# Tuning a nanobody against a YbgA family protein

The target was a YbgA family protein from an Erysipelotrichaceae bacterium. The binder, a nanobody, was modelled on a mostly helical site, where a leucine-rich patch lay among glutamates and other polar residues.

Target sequence: MAIKEEALILSLEKKWAELKYEILEKDPAIYQKIRTLLKDKAHPDEDKFNTLILEALSQEDQAGRQLNALHHVWGYFKNIATQEEKAEFEHKLHLWDLHQIKLIELKQVLYTLALKYKVDYLLNSSYFKNQI

Starting nanobody: QVQLQESGGGLVQAGGSLRLSCAASGTLDNILITGWYRQAPGKEREFVATIAFNGKLRYADSVKGRFTISRDNAKNTVYLQMNSLKPEDTAVYYCAVLKLLNGSFGNKKRYWGQGTQVTVSS

Modelled complex:
């Protein structure tokens, strides 16, 4: 793998790490396509990466996709959160499912946990930028 | 920055038609979605119709078959043709764009027009 291709794939992987939960929320099929695309470390395709990202970001919201992404992010806290924190998340998730609170309130719970437990991966994620 | 100017609203009888226009100006690169949203008194703003950057069209179920969104790229203008109007279509209609900022996929902003009133009398 040439030095230029190695630098490009590392750059795409860094961008992907920041975007992947937002993309998962928008379109799980595109999420998988990007993961497959980045497996080919020797032939990075920045144009296809950018096109897939833009296609996902142009999707309208779907509650089932939002729920799936919420559970993936919650996975960071499942084994370390206190009983009170687990109960609050589950309660807010239930209210969101009943359309009684907005998604941003649920994401704020997750972001507060990321701050408390110092989960830098989540703090750098675009998943929180559009709503915090 | 993006500036949006809606026009074409008004009063129309049920079954009638209106055509809304949204002229866009300013920095118009990296637009992901352009479209129309509406808000009736006492209700939340709702999606009506959008055009994505790749030309894909979307419509709310309540307007499918009656409304058509289109775009004239030379004029930077998006249109909403509204046919077979119903009293339930009465609302303020807003044009909006979702745009990437600073070339960053994680940095997006939605710009809104001031809105145009559509009133459908029975």
């Amino acid at each position: 793998m040439a030095i230029k291709e190695e630098a490009l794939i590392l750059s795409l992987e860094k961008k992907w790490a920041e975007l992947k939960y937002e993309i998962l929320e928008k379109d799980p099929a595109i999420y998988q396509k990007i993961r497959t695309l980045l497996k080919d470390k020797a032939h990075p395709d920045e144009d296809k990466f950018n096109t897939l990202i833009l296609e996902a970001l142009s999707q309208e919201d779907q509650a089932g996709r939002q729920l799936n992404a919420l559970h993936h992010v919650w996975g960071y806290f499942k084994n370390i959160a206190t009983q009170e924190e687990k109960a609050e998340f589950e309660h807010k998730l239930h209210l969101w499912d009943l359309h009684q609170i907005k998604l941003i309130e649920l994401k704020q719970v997750l972001y507060t946990l990321a701050l408390k437990y110092k989960v830098d991966y989540l703090l750098n994620s675009s998943y929180f930028k559009n709503q915090i | 920055q993006v500036q949006l100017q809606e026009s074409g609203g008004g009063l129309v009888q049920a079954g009638g038609s209106l055509r809304l226009s949204c002229a866009a100006s300013g920095t118009l690169d990296n637009i992901l979605i352009t479209g129309w949203y509406r808000q009736a008194p006492g209700k939340e703003r709702e999606f009506v119709a959008t055009i994505a950057f790749n030309g894909k069209l979307r419509y709310a179920d309540s307007v499918k078959g009656r409304f058509t969104i289109s775009r004239d790229n030379a004029k930077n203008t998006v249109y909403l043709q509204m046919n077979s109007l119903k009293p339930e279509d009465t609302a303020v209609y807003y044009c909006a764009v979702l745009k990437l900022l600073n070339g960053s996929f994680g940095n997006k902003k939605r710009y809104w027009g001031q809105g145009t009133q559509v009133t459908v009398s029975s």

Numbering is sequential along each chain, with no antibody scheme applied. Every structure and outcome here came from computation, and nothing was measured at the bench.

At the start, the binder's Leu32 and Ile33 (CDR1), Phe53 (CDR2) and Phe105 (CDR3) lined the target helix carrying Leu54, Leu57 and Ser58, while binder Lys108 formed a salt bridge with target Glu22. Each round made replacements in the working design, meaning the best nanobody so far, and was judged against it.

## CDR1 and CDR2 along the target helix

Round 1 combined Ala52Arg, Phe53His and Leu100Glu, and if I had to sum up the prediction, it'd be "far worse". Binder Phe53 had rested against target Leu54, Glu55 and Ser58, while Ala52 grazed Ser58 and Leu100 grazed Leu54. The variant could not be placed reliably. Adding charges and a more polar ring beside a greasy patch may have been costly, but no replacement was tested separately.

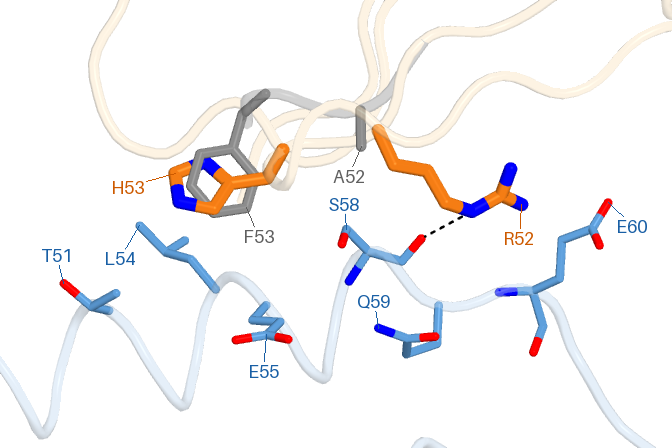
Phe53His and Ala52Arg, with old side chains in gray, new ones in orange and target residues, including Leu54, Glu55 and Ser58, in blue. Only one of the repeated predictions is pictured each time, with dashes for its possible hydrogen bonds; the text counts only contacts that most of the models share.

Round 2 tried Leu32Val, which, per the model, probably enhanced recognition of the target greatly. The leucine had contacted target Leu57; valine met both Leu57 and Ser58, while binder Phe53 gave up Ser58. The shorter, beta-branched side chain plausibly fitted more snugly against the helix. Val32 entered the working design.

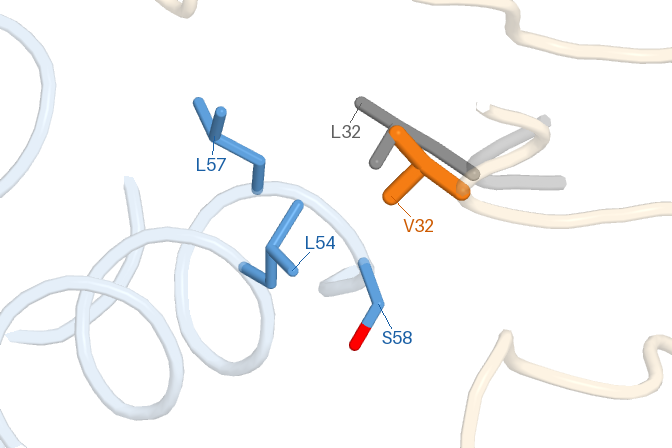
Leu32Val beside target Leu54, Leu57 and Ser58.

## CDR3 near target Glu18 and Glu22

In round 3, the predicted affinity class for Gly106Val was "improved". Glycine had offered only a backbone hydrogen bond to target Asn130. Valine kept that bond and added packing against target Glu18, Ser126 and Lys129, apparently filling unused space. It was carried forward, although binder Phe105 lost contact with target Leu57.

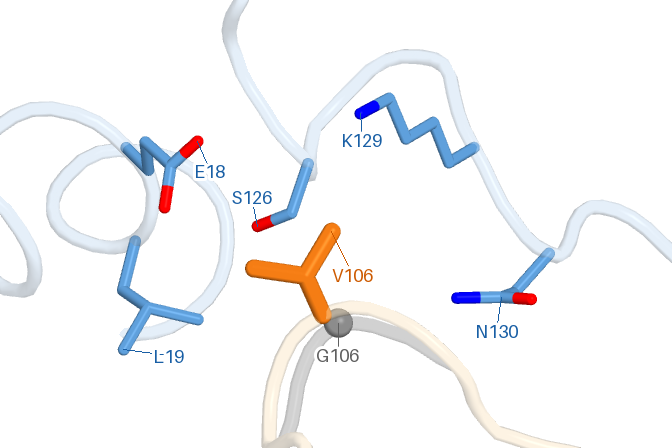
Gly106Val among target Glu18, Ser126, Lys129 and Asn130.

Round 4 brought Lys108Arg, and my short version of the prediction would be "much worse". Arginine preserved the salt bridge to target Glu22 and the contact with Leu57, and also reached Asn130. However, the nanobody shifted: its Val32 lost Leu57 and Ser58, Ile33 traded Ser58 for Leu54, and Phe105 regained Leu57. The bulkier charged group may have levered CDR1 out of place, so Lys108 stayed.

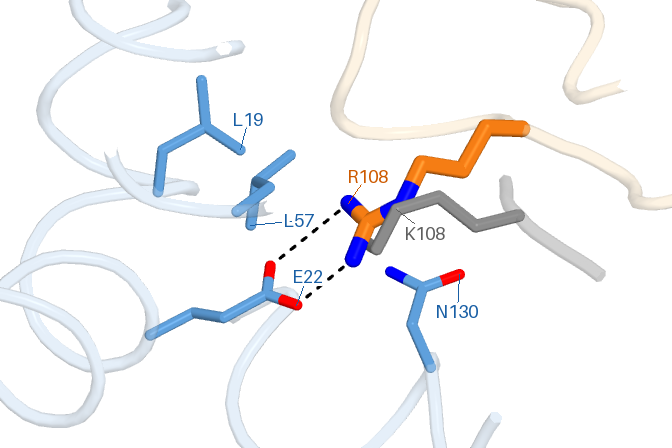
Lys108Arg with target Glu22, Leu57 and Asn130.

## Around target Leu54 and Glu55

Round 5 tested Val32Ala, which the model suggested impaired recognition severely. In the working design, valine lay against target Leu54, Leu57 and Ser58, whereas alanine only brushed Leu54. The binder moved, and despite new contacts, including a salt bridge from its Arg58 to target Glu55, it lost others, such as the hydrogen bond from its Tyr37 to target Glu60. Together with round 2, this implied a narrow size preference, with alanine too small and leucine too long.

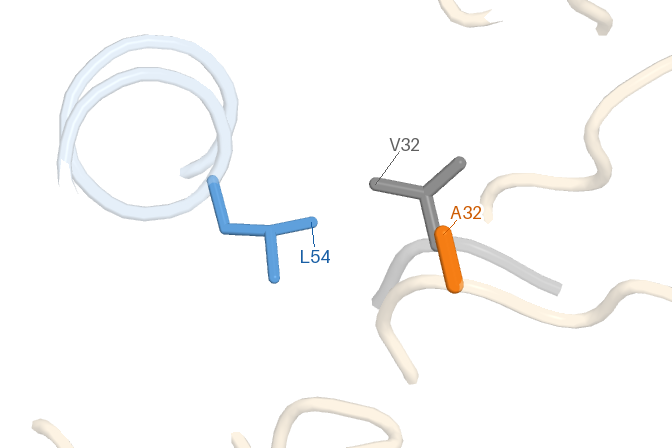
Val32Ala near target Leu54, with the old binder laid onto the new pose.

For round 6's Asn54Tyr, the computed affinity class was "heavily compromised". The binder's asparagine had made only glancing contact with target Glu55, yet with tyrosine no dependable binding arrangement emerged. There may have been no room for a ring, though the contacts did not establish that.

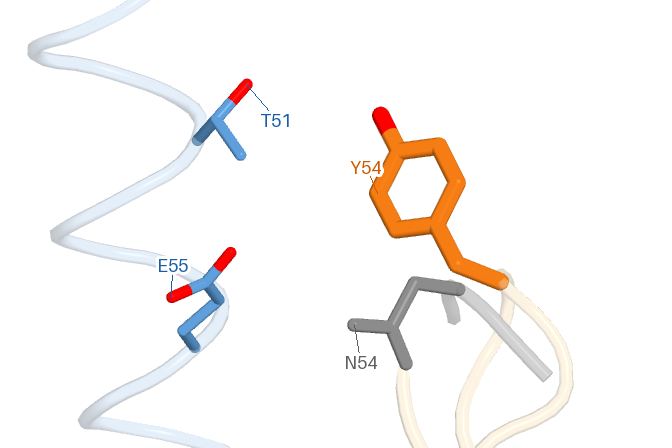
Asn54Tyr near target Thr51 and Glu55, overlaid on the earlier design's pose.

## CDR3 near target Lys15 and Leu19

Round 7 was Val106Phe, and in a word, the prediction was "neutral". Phenylalanine kept target Glu18 and Ser126 and picked up Lys15 and Leu19, but lost Lys129 and the hydrogen bond to Asn130. That looked like an even trade, and the working design was unchanged.

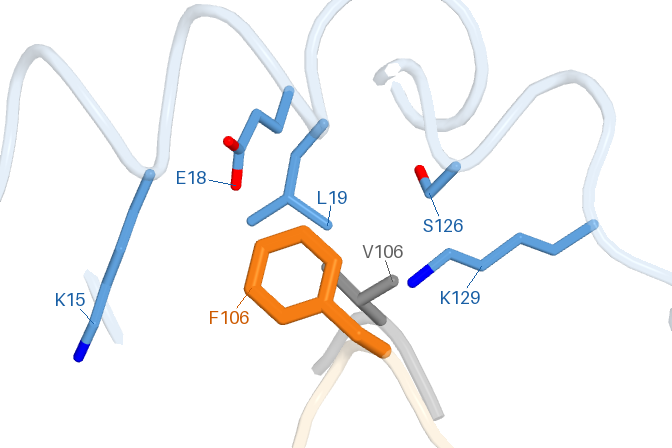
Val106Phe with target Lys15, Glu18, Leu19, Ser126 and Lys129.

Round 8 joined Ile33Val, Arg58Asn and Val106Phe, which, according to the model, probably enhanced recognition. Binder Val33 held target Ser58 as isoleucine had. Binder Arg58 had skimmed target Ser58 and Gln59, while asparagine made no lasting contact, and Phe106 repeated its round 7 contacts. Since Val106Phe alone had been neutral, the gain presumably involved one or both other replacements, perhaps in concert with it, but the contacts did not show how. All three were carried forward.

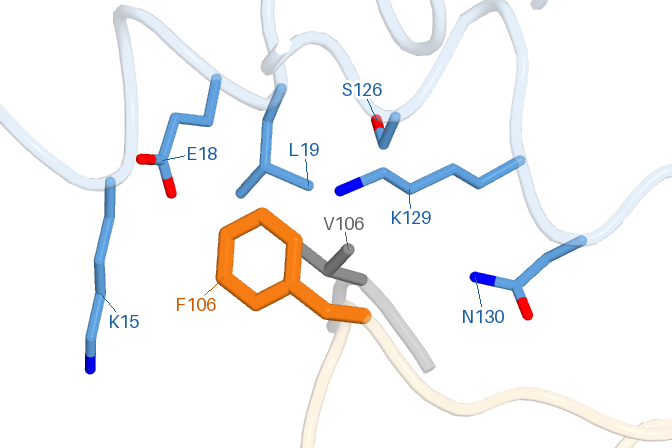
Val106Phe surrounded by target Lys15, Glu18, Leu19, Ser126 and Asn130.

## The rim and the helix-facing loops

Round 9's Arg110Met fell in the predicted affinity class "compromised". Neither side chain engaged the target consistently, although binder Phe106 lost its contact with target Lys15. An indirect effect on the shape of CDR3 was one possible reason.

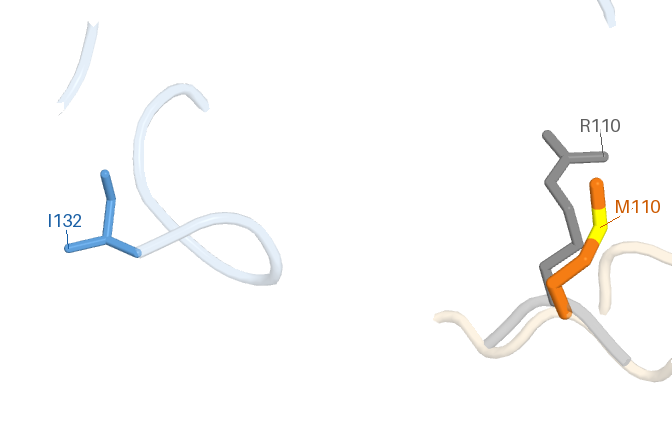
Arg110Met with target Ile132.

Round 10 combined Val33Ser, Phe53Trp and Asn102Asp, and my one word for the computed result would be "worse". Serine retained only a faint touch on target Ser58. Tryptophan kept target Leu54 but exchanged Glu55 for Thr51, and binder Val32 lost Leu54. Position 102 had no stable contact either way. Looser CDR1 packing was a reasonable explanation, though the blame could not be divided.

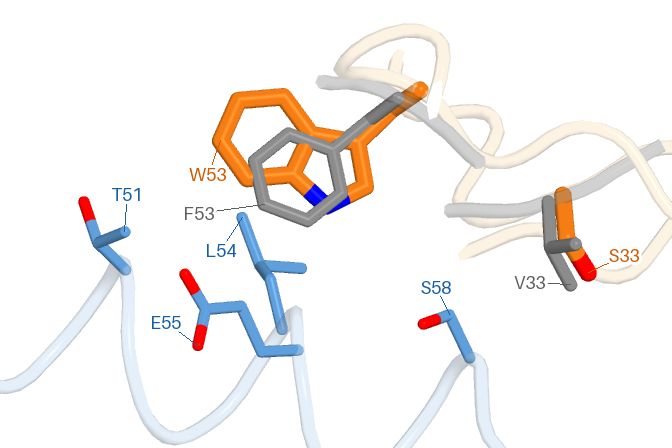
Phe53Trp and Val33Ser against target Thr51, Leu54, Glu55 and Ser58.

Round 11 made Val32Leu, Lys56Glu and Arg110Val, which, per the model, probably impaired recognition sharply. The nanobody repositioned, leaving its Leu32 just grazing target Leu54, Leu57 and Ser58, where valine had sat firmly, and its Val33 lost Ser58. Binder position 56 stayed in marginal contact with target Gln59, and Val110 gained target Ile132. Round 2 made leucine the natural suspect, without clearing the other two.

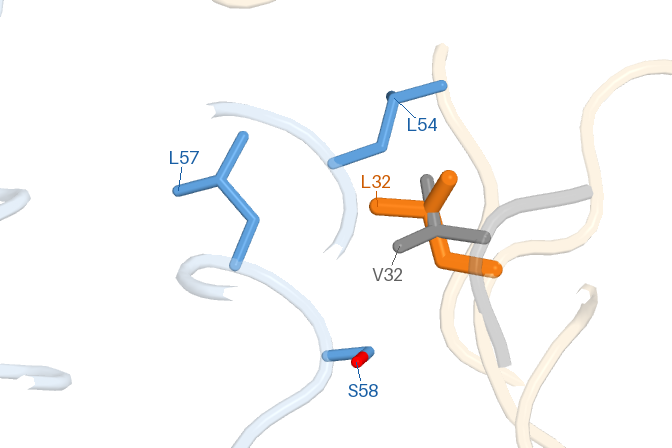
Val32Leu facing target Leu54, Leu57 and Ser58.

## CDR3 and the hydrophobic patch

For round 12's Phe105Val, Lys108Leu and Lys109Trp, the expected affinity class was "severely compromised". Binder Phe105 had nestled among target Leu19, Asn50, Ile53 and Leu54, Lys108 had paired with Glu22, and Lys109 had no regular partner. The model found no convincing complex, plausibly because both the ring and the salt bridge were gone.

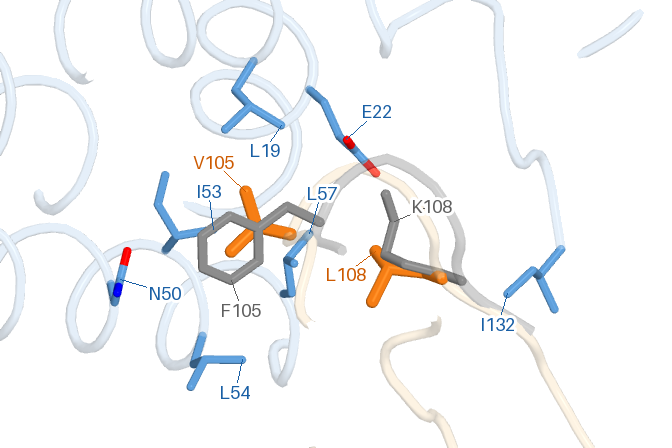
Phe105Val and Lys108Leu near target Leu19, Glu22, Ile53 and Leu57, overlaid on the earlier design's pose.

Round 13 grouped Val32Phe, Lys56Glu and Phe105Ser; summed up briefly, the prediction was "far worse". The variant's placement was too uncertain to read contacts from. It put a large ring where valine had fitted the helix and a small polar group where Phe105 had covered hydrophobic surface. Either could have hurt, as could the charge reversal near target Gln59.

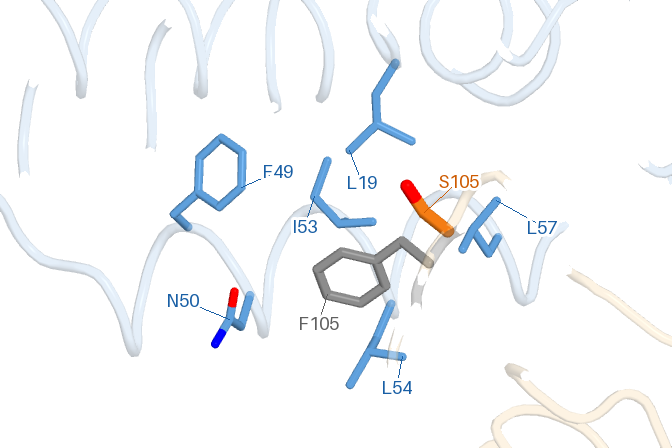
Phe105Ser near target Leu19, Asn50, Ile53 and Leu54, overlaid on the earlier design's pose.

Round 14 tried Lys99Arg, which in the model probably left recognition intact. Neither residue made sustained contact with the target, and the charge was conserved, which likely explained the indifference. The working design kept lysine.

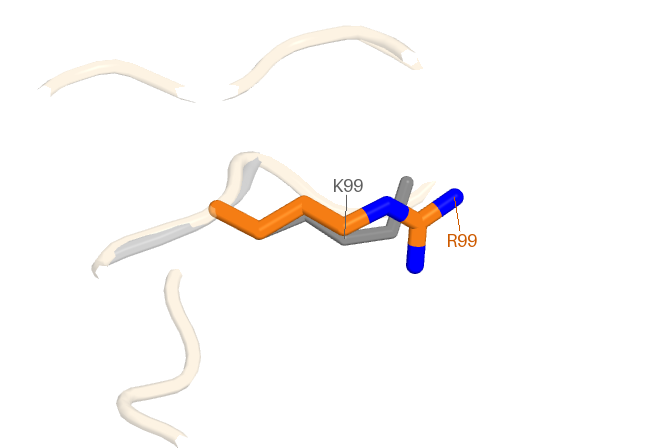
Lys99Arg, with no target residue close enough to be drawn.

Round 15 combined Asn54Tyr, Phe105Ile and Arg110Gly, and the predicted affinity class was "badly compromised". No trustworthy pose emerged. Isoleucine may have covered target Leu19, Ile53 and Leu54 less well than the ring, but Asn54Tyr alone had already been very damaging, and binder position 110 had been sensitive too. None was kept.

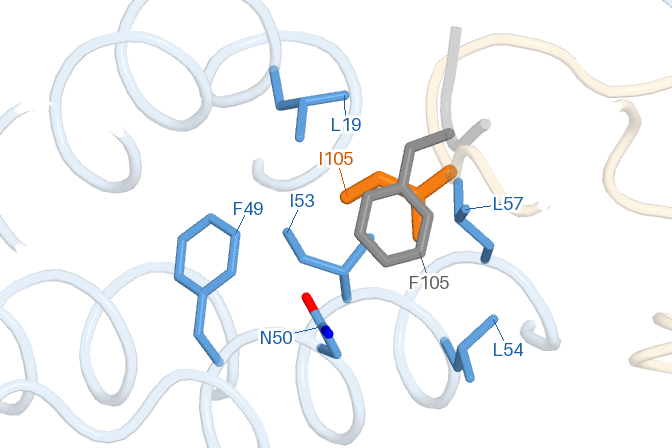
Phe105Ile beside target Leu19, Asn50, Ile53 and Leu54, overlaid on the earlier design's pose.

## The whole interface

The best design overall came from round 8. It carried Leu32Val, Ile33Val, Arg58Asn and Gly106Phe, had a confidently modelled interface, and was predicted to be far better than the start.

Final nanobody: QVQLQESGGGLVQAGGSLRLSCAASGTLDNIVVTGWYRQAPGKEREFVATIAFNGKLNYADSVKGRFTISRDNAKNTVYLQMNSLKPEDTAVYYCAVLKLLNGSFFNKKRYWGQGTQVTVSS

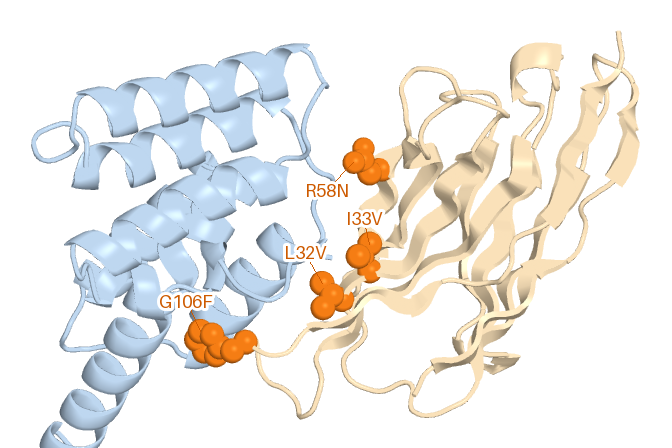
The final complex, with the target pale blue, the binder pale orange and side chains that differ from the start as orange spheres.

The predictions favored compact hydrophobic residues against the target's Leu54, Leu57 and Ser58, above all valine at binder position 32, with valine or isoleucine beside it at 33. Binder Phe53 and Phe105 supplied aromatic cover over the same helix, though neither was replaced alone. Position 106 did better with a hydrophobic side chain than with glycine, and 108 preferred lysine to arginine opposite target Glu22. Binder Tyr37, Phe47 and Thr50 contacted target Glu60 but were never varied.

The models argued against going larger or smaller than valine at binder position 32, placing tyrosine at 54, or assuming Arg110 was dispensable because it lacked contacts. More tentatively, they disfavored shrinking Phe105 or bringing polar and charged groups onto the leucine-rich patch.